Student: The target is a STAS-like domain-containing protein from an unclassified Clostridium, and the binder is a nanobody.

Target sequence: MENEIKLFDVISSNNAETPTQGDLAYNEILPIIRDFLVKEKRFYINFENINNITTAFLNNSIGKLFFELDGKKLEELMAFRGFVNQSQVKTLRHSIANAISLSRVNYKKVSN

Starting nanobody: EVQLVESGGGLVQAGGSLRLSCVASGIGANLNDMAWYRQPPGNERDWVAYIFYGVETYADSVKGRFTVSRDNAKNTLYLQMNSLEPEDTATYYCWDQSKKIWGQGTLVTVSS

Folding the sequences together gives this model.
Amino acid sequence: MENEIKLFDVISSNNAETPTQGDLAYNEILPIIRDFLVKEKRFYINFENINNITTAFLNNSIGKLFFELDGKKLEELMAFRGFVNQSQVKTLRHSIANAISLSRVNYKKVSN
Amino acid sequence: EVQLVESGGGLVQAGGSLRLSCVASGIGANLNDMAWYRQPPGNERDWVAYIFYGVETYADSVKGRFTVSRDNAKNTLYLQMNSLEPEDTATYYCWDQSKKIWGQGTLVTVSS
Repeated sequence: MENEIKLFDVISSNNAETPTQGDLAYNEILPIIRDFLVKEKRFYINFENINNITTAFLNNSIGKLFFELDGKKLEELMAFRGFVNQSQVKTLRHSIANAISLSRVNYKKVSN
Repeated sequence: EVQLVESGGGLVQAGGSLRLSCVASGIGANLNDMAWYRQPPGNERDWVAYIFYGVETYADSVKGRFTVSRDNAKNTLYLQMNSLEPEDTATYYCWDQSKKIWGQGTLVTVSS
């Protein structure tokens, strides 16, 4: 069985739009993802049934993981599924790329 | 630092199949933000397929015929090309979007 977090089950909404939703999602997924990283298990964050996705939501939900967890393990173990169009993928890429870039100063101090 | 080396190109008859490989090597190599491009003879490079943390997107001209995939254990990106047409004749390149690195290319020739 694949390790999967269904975002719809986390936020109970077809719309992933606000920073507040992002923070609430982050608080719920963080301990689950930490456990995957500790056990070195690959996992998916599944966006099936999410119609609208914003960088505000993604920054506060998934982007924040890069500031709290081992960024290298996230890059190795985390994947996504359930996107329906290229616009959503571009939004995801923008949020993830920004989080990786901004987190490297803090992570560098901790991980070395 | 990171290097990309493509292989698997060759001569194939129309309707045939080929699988291209792109091996990434060097410290920091990963396959999270990768693309395939192709350059037909006498033309500019055209985007073919993109993968971002497991989410795949395709140019309209190859949808349903080409599949991008990755094997993280082997640091290898693949392009499975089915139902090849003479118009698919090109040098195929892999591209690391995050590091801005091109591979050397592999030639695919599709004969009618």

Where is the site?

Tutor: It is mostly helical, including the target's Glu75 and a stretch running from Gln86, with Phe80 on a strand and Phe83 in a loop. Numbering is sequential along each chain and follows no antibody scheme. All structures and outcomes here are computed, not measured.

Student: The first step changes phenylalanine 52 to lysine in the binder's CDR2 loop. The ring rests against the target's Leu92, Arg93 and Ile96. What happens?

Tutor: The mutation is predicted to be severely damaging. No reliable binding pose emerges, probably because a flexible, charged chain replaces a ring on a largely nonpolar patch.

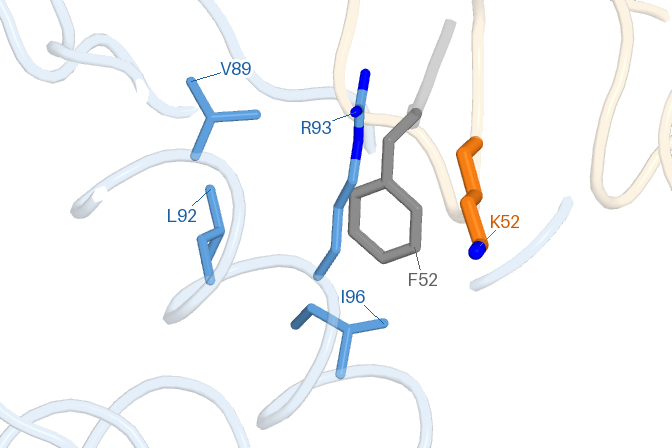
Phenylalanine 52 (gray) to lysine (orange), with the target's Val89, Leu92, Arg93 and Ile96 in blue. These views use one predicted model apiece and draw its polar contacts as dashes; a bond that most other predictions lack is treated as absent in the text.

Student: In CDR1, Asn32 hydrogen-bonds to the backbone of the target's Glu75. What about asparagine 32 to lysine?

Tutor: That is predicted to be very damaging, and the nanobody's placement becomes uncertain. Lysine may be too long to reproduce the short amide's bond.

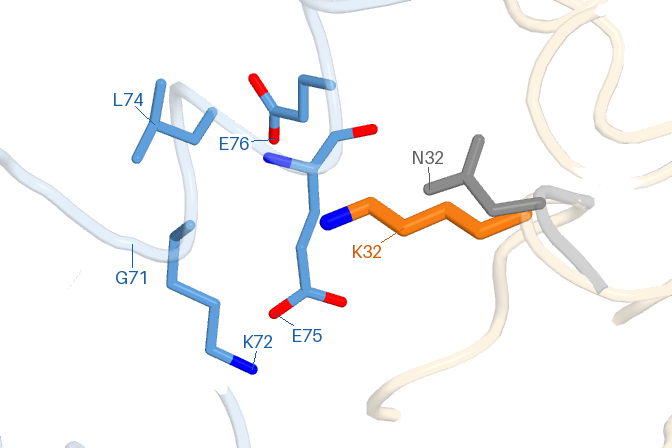
Asparagine 32 to lysine, overlaid on the earlier pose near the target's Lys72, Glu75 and Glu76.

Student: And asparagine 32 to aspartate, at that same backbone contact?

Tutor: It too is predicted to be very damaging, with no dependable pose. Aspartate matches asparagine's size but cannot donate a hydrogen bond, which suggests that a well-placed donor matters.

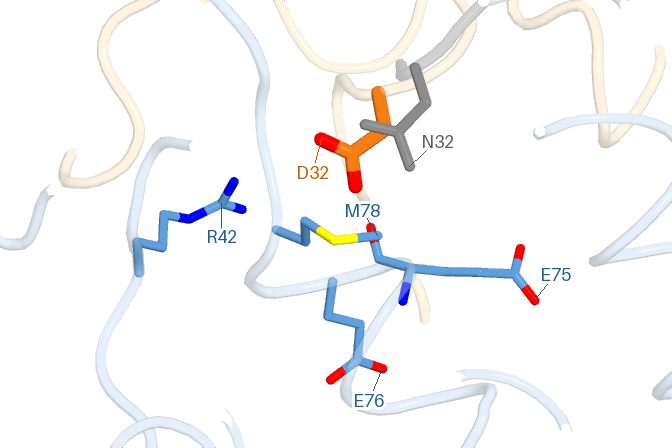
Asparagine 32 to aspartate, beside the target's Arg42, Glu75, Glu76 and Met78.

Student: Its neighbor Asp33 only grazes the target's Arg93. How does aspartate 33 to isoleucine fare?

Tutor: The change is predicted to be severely damaging, leaving the complex ill-defined. Light as the contact is, a negative charge near that arginine may help.

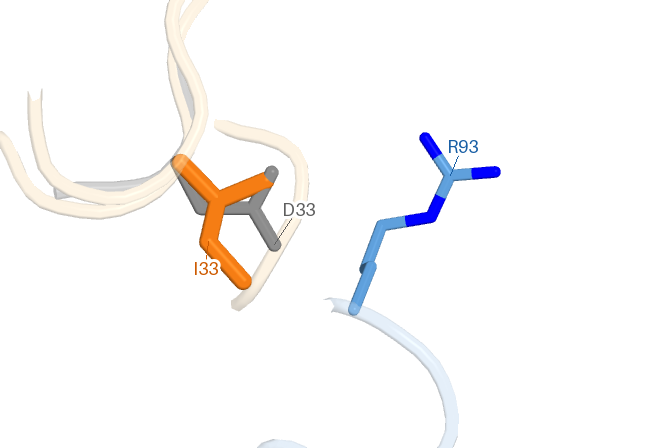
Aspartate 33 to isoleucine, overlaid on the earlier pose near the target's Arg93.

Student: What about aspartate 33 to proline, at the same glancing contact?

Tutor: Again the effect is predicted to be very damaging, and no clear pose forms. Proline also removes the charge, and it might distort the backbone.

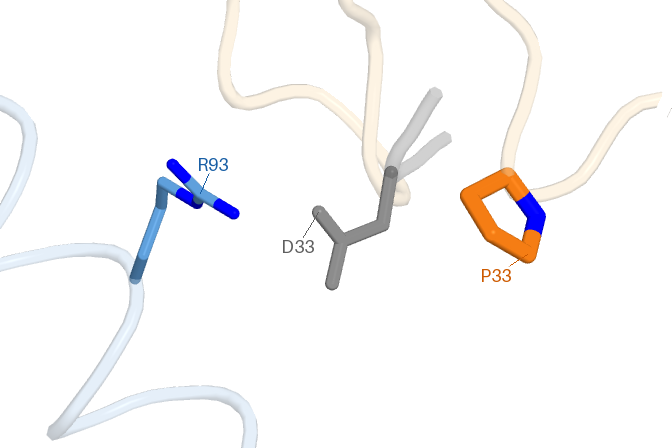
Aspartate 33 to proline, with the target's Arg93.

Student: Next is tyrosine 53 to histidine in CDR2. The tyrosine lies against the target's Glu75, Phe80 and Ile96, and shares a backbone-to-backbone hydrogen bond with Phe80.

Tutor: This step is predicted to be strongly damaging. The binder cannot be placed reliably, perhaps because the smaller, more polar ring gives too little packing to support that backbone pairing.

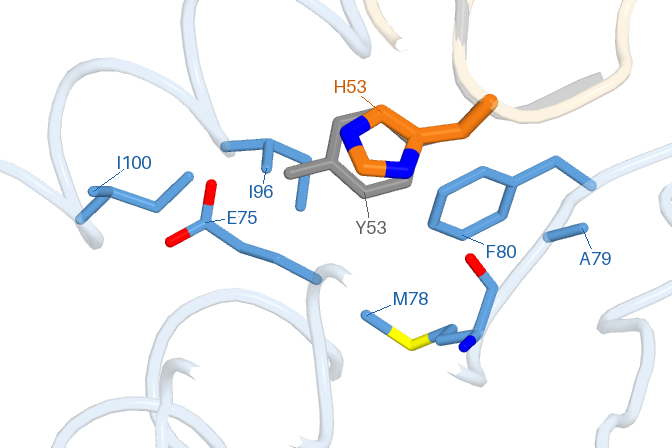
Tyrosine 53 to histidine, among the target's Glu75, Phe80, Ile96 and Ile100.

Student: Back at the target's Leu92, Arg93 and Ile96, what does phenylalanine 52 to tryptophan do?

Tutor: It is predicted to be damaging, though less so than lysine. Tryptophan keeps those contacts and adds the target's Phe80. The binder's Tyr50 gains packing against the target's Arg93, while its Thr57 loses the target's Gln86. The larger ring probably nudges the interface out of position.

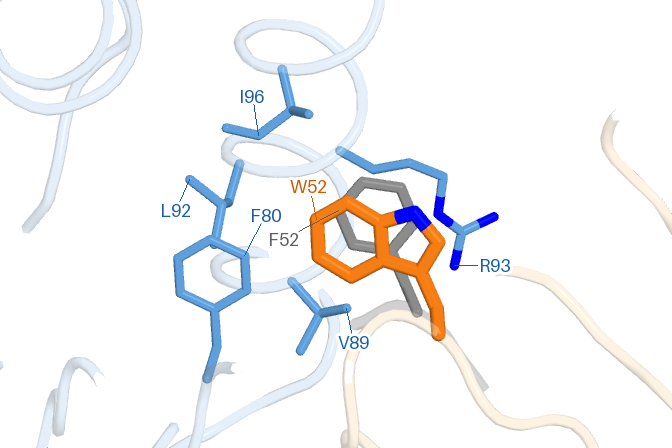
Phenylalanine 52 to tryptophan, with the target's Phe80, Leu92, Arg93 and Ile96.

Student: The starting design is still the running best, then. What about valine 55 to alanine, where CDR2 touches the target's Phe80 and Phe83?

Tutor: This mutation is predicted to be advantageous and gives the new running best. Ala55 nestles against the target's Phe83 and Val89, and its backbone hydrogen-bonds to that of Phe80. The binder's Tyr50 gains packing against the target's Arg93, and its Tyr53 trades the target's Ile96 for Ile100. A smaller side chain seems to let the loop settle closer.

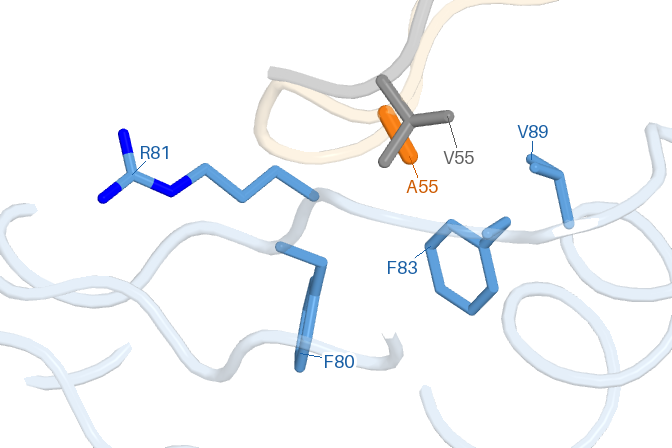
Valine 55 to alanine, near the target's Phe80, Arg81, Phe83 and Val89.

Student: With Ala55 carried forward, Phe52 still meets the target's Leu92, Arg93 and Ile96. What about phenylalanine 52 to arginine?

Tutor: That is predicted to be severely damaging, with no trustworthy pose. It likely sacrifices the ring's fit while bringing positive charge beside the target's Arg93.

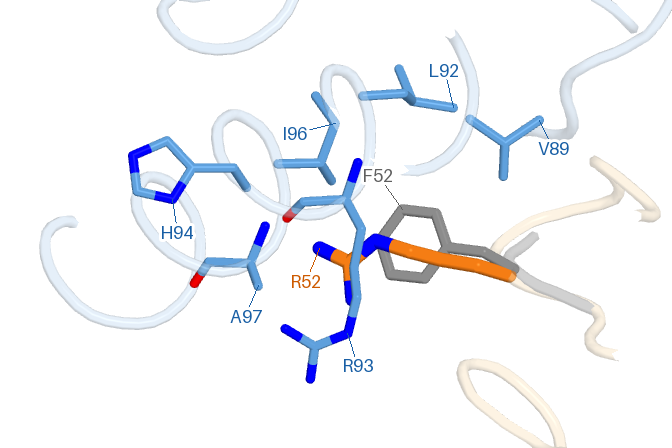
Phenylalanine 52 to arginine, overlaid on the earlier pose by the target's Leu92, Arg93 and Ile96.

Student: And the opposite charge on that patch, phenylalanine 52 to aspartate?

Tutor: Aspartate is also predicted to be severely damaging, and the pose is unresolved. Despite the nearby arginine, this spot apparently calls for nonpolar packing.

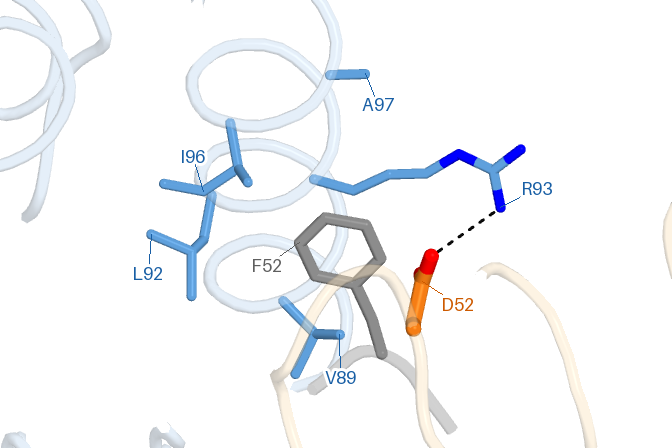
Phenylalanine 52 to aspartate, facing the target's Leu92, Arg93 and Ile96.

Student: In CDR3, Ser98 has no consistent contact with the target. What comes of serine 98 to glycine?

Tutor: It is predicted to be tolerated, leaving things about level, so the running best keeps serine. Glycine just brushes the target's Arg93, and the serine hydroxyl presumably contributes little.

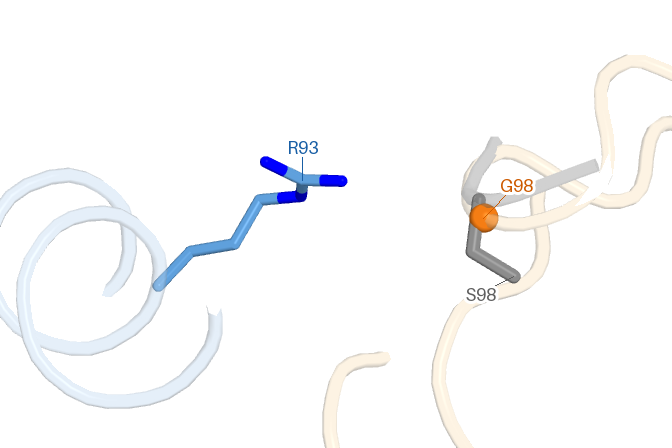
Serine 98 to glycine, near the target's Arg93.

Student: In the running best, Asp33 now forms a salt bridge with the target's Arg93. How about aspartate 33 to glutamate?

Tutor: The swap is predicted to be damaging. Glutamate keeps the charge but holds no lasting contact, so the bridge seems to depend on side-chain length as well.

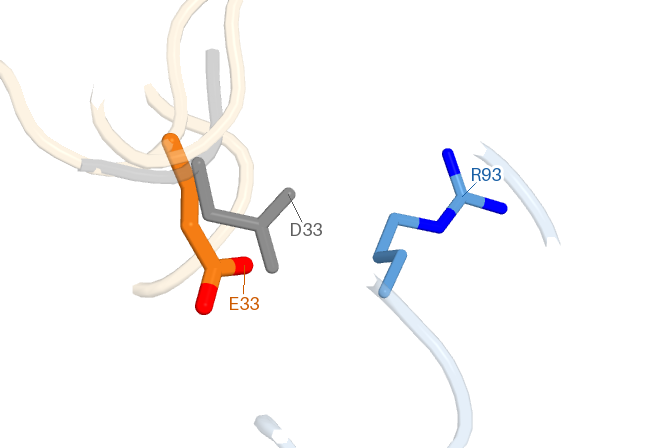
Aspartate 33 to glutamate, with the target's Arg93.

Student: Glu56 in CDR2 only skims the target's Gln86 and Val89. What does glutamate 56 to isoleucine do?

Tutor: This one is predicted to be damaging. Isoleucine makes no stable contact, although the binder's framework Trp47 regains a starting contact with the target's Gln86. The contacts don't explain the decline.

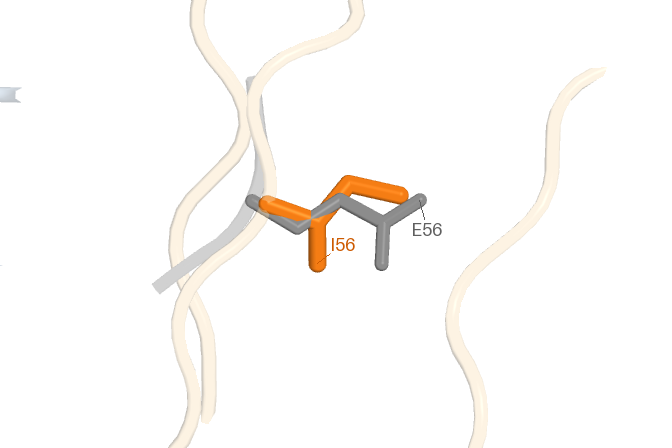
Glutamate 56 to isoleucine, with no target residue close enough to draw.

Student: What about phenylalanine 52 to methionine, against the target's Leu92, Arg93 and Ile96?

Tutor: Methionine is predicted to be very damaging, and no convincing complex results. Being nonpolar is apparently insufficient, and the patch seems to need a flat, rigid ring.

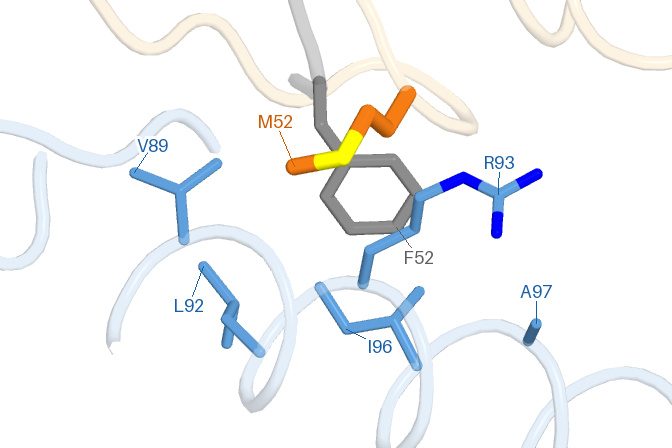
Phenylalanine 52 to methionine, beside the target's Leu92, Arg93 and Ile96.

Student: Thr57 in CDR2 leans on the target's Gln86 and Val89. And threonine 57 to glutamine?

Tutor: The step is predicted to be damaging. Both contacts persist and the binder's Tyr58 gains packing against the target's Gln86, but the binder's Asp33 loses its salt bridge. The longer side chain may shift the nanobody enough to break it.

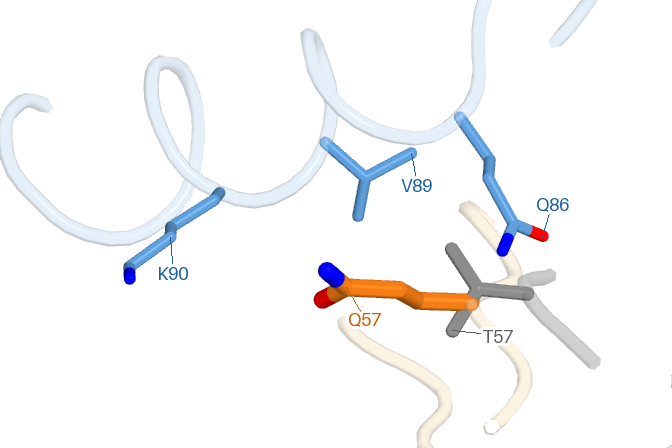
Threonine 57 to glutamine, with the target's Gln86, Val89 and Lys90.

Student: Ser98 in CDR3 still lacks a steady partner. What happens with serine 98 to tryptophan?

Tutor: It is predicted to be advantageous and joins Ala55 in the running best. Trp98 lies against the target's Ala97 and Ile100. Its large ring probably covers nonpolar helix surface that neither serine nor glycine can reach.

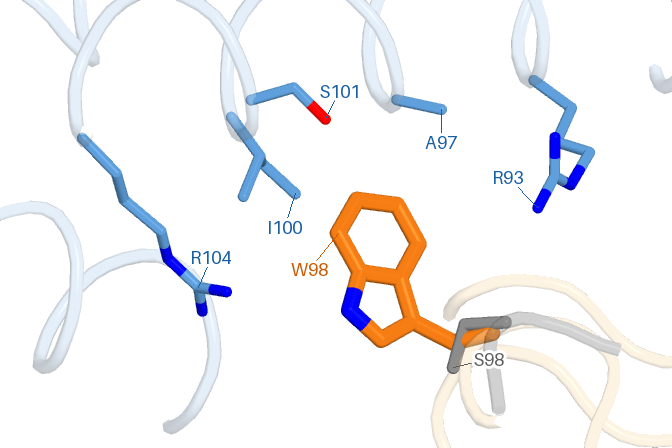
Serine 98 to tryptophan, near the target's Ala97, Ile100, Ser101 and Arg104.

Student: In that design, Tyr50 of CDR2 presses on the target's Val89 and Arg93 and hydrogen-bonds to the arginine. What about tyrosine 50 to leucine?

Tutor: The mutation is predicted to be severely damaging. Leucine hardly reaches either residue. The binder's Ala55 and Thr57 lose the target's Val89, and its Tyr58 loses a backbone hydrogen bond to the target's Gln86. New packing by the binder's Asp33, Trp47 and Phe52, on the target's Arg93, Gln86 and Phe80 respectively, does not compensate. Tyrosine's ring and hydroxyl likely steady the surrounding interface.

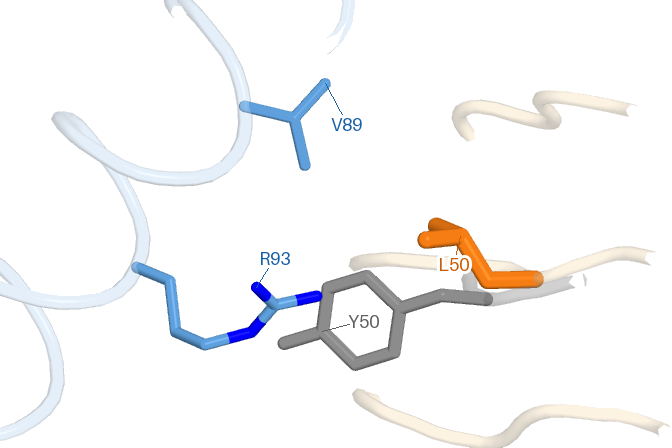
Tyrosine 50 to leucine, with the target's Val89 and Arg93.

Student: Which design is best overall?

Tutor: The one combining valine 55 to alanine with serine 98 to tryptophan. It is predicted to be far better than the start, and its interface is modelled with confidence.

Final nanobody: EVQLVESGGGLVQAGGSLRLSCVASGIGANLNDMAWYRQPPGNERDWVAYIFYGAETYADSVKGRFTVSRDNAKNTLYLQMNSLEPEDTATYYCWDQWKKIWGQGTLVTVSS

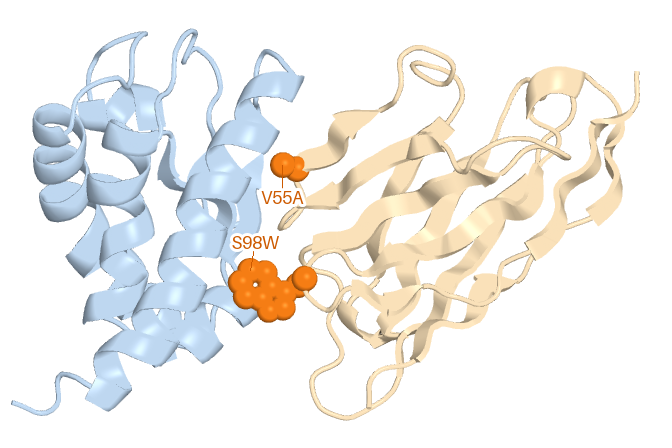
The whole final complex, with the target pale blue, the binder pale orange and its changed side chains, Ala55 and Trp98, as orange spheres.

Student: So what does this target want from a binder?

Tutor: The predictions favor an aromatic core in CDR2: Tyr50 on the target's Val89 and Arg93, Phe52 on its Leu92, Arg93 and Ile96, and Tyr53 on its Glu75 and Phe80. Around that core they favor short polar side chains, with Asn32 bonding to the target's Glu75 backbone, Asp33 pairing with its Arg93, and Thr57 touching its Gln86 and Val89. The gains come from a small residue at binder position 55, beside the target's Phe83 and Val89, and a large aromatic at 98, over its Ala97 and Ile100.

On the binder, the predictions argue against charge, flexibility or extra bulk at 52, smaller replacements for the tyrosines at 50 and 53, and longer side chains at 32, 33 or 57. They also disfavor adding a charge at 32, removing the one at 33, or putting isoleucine at 56.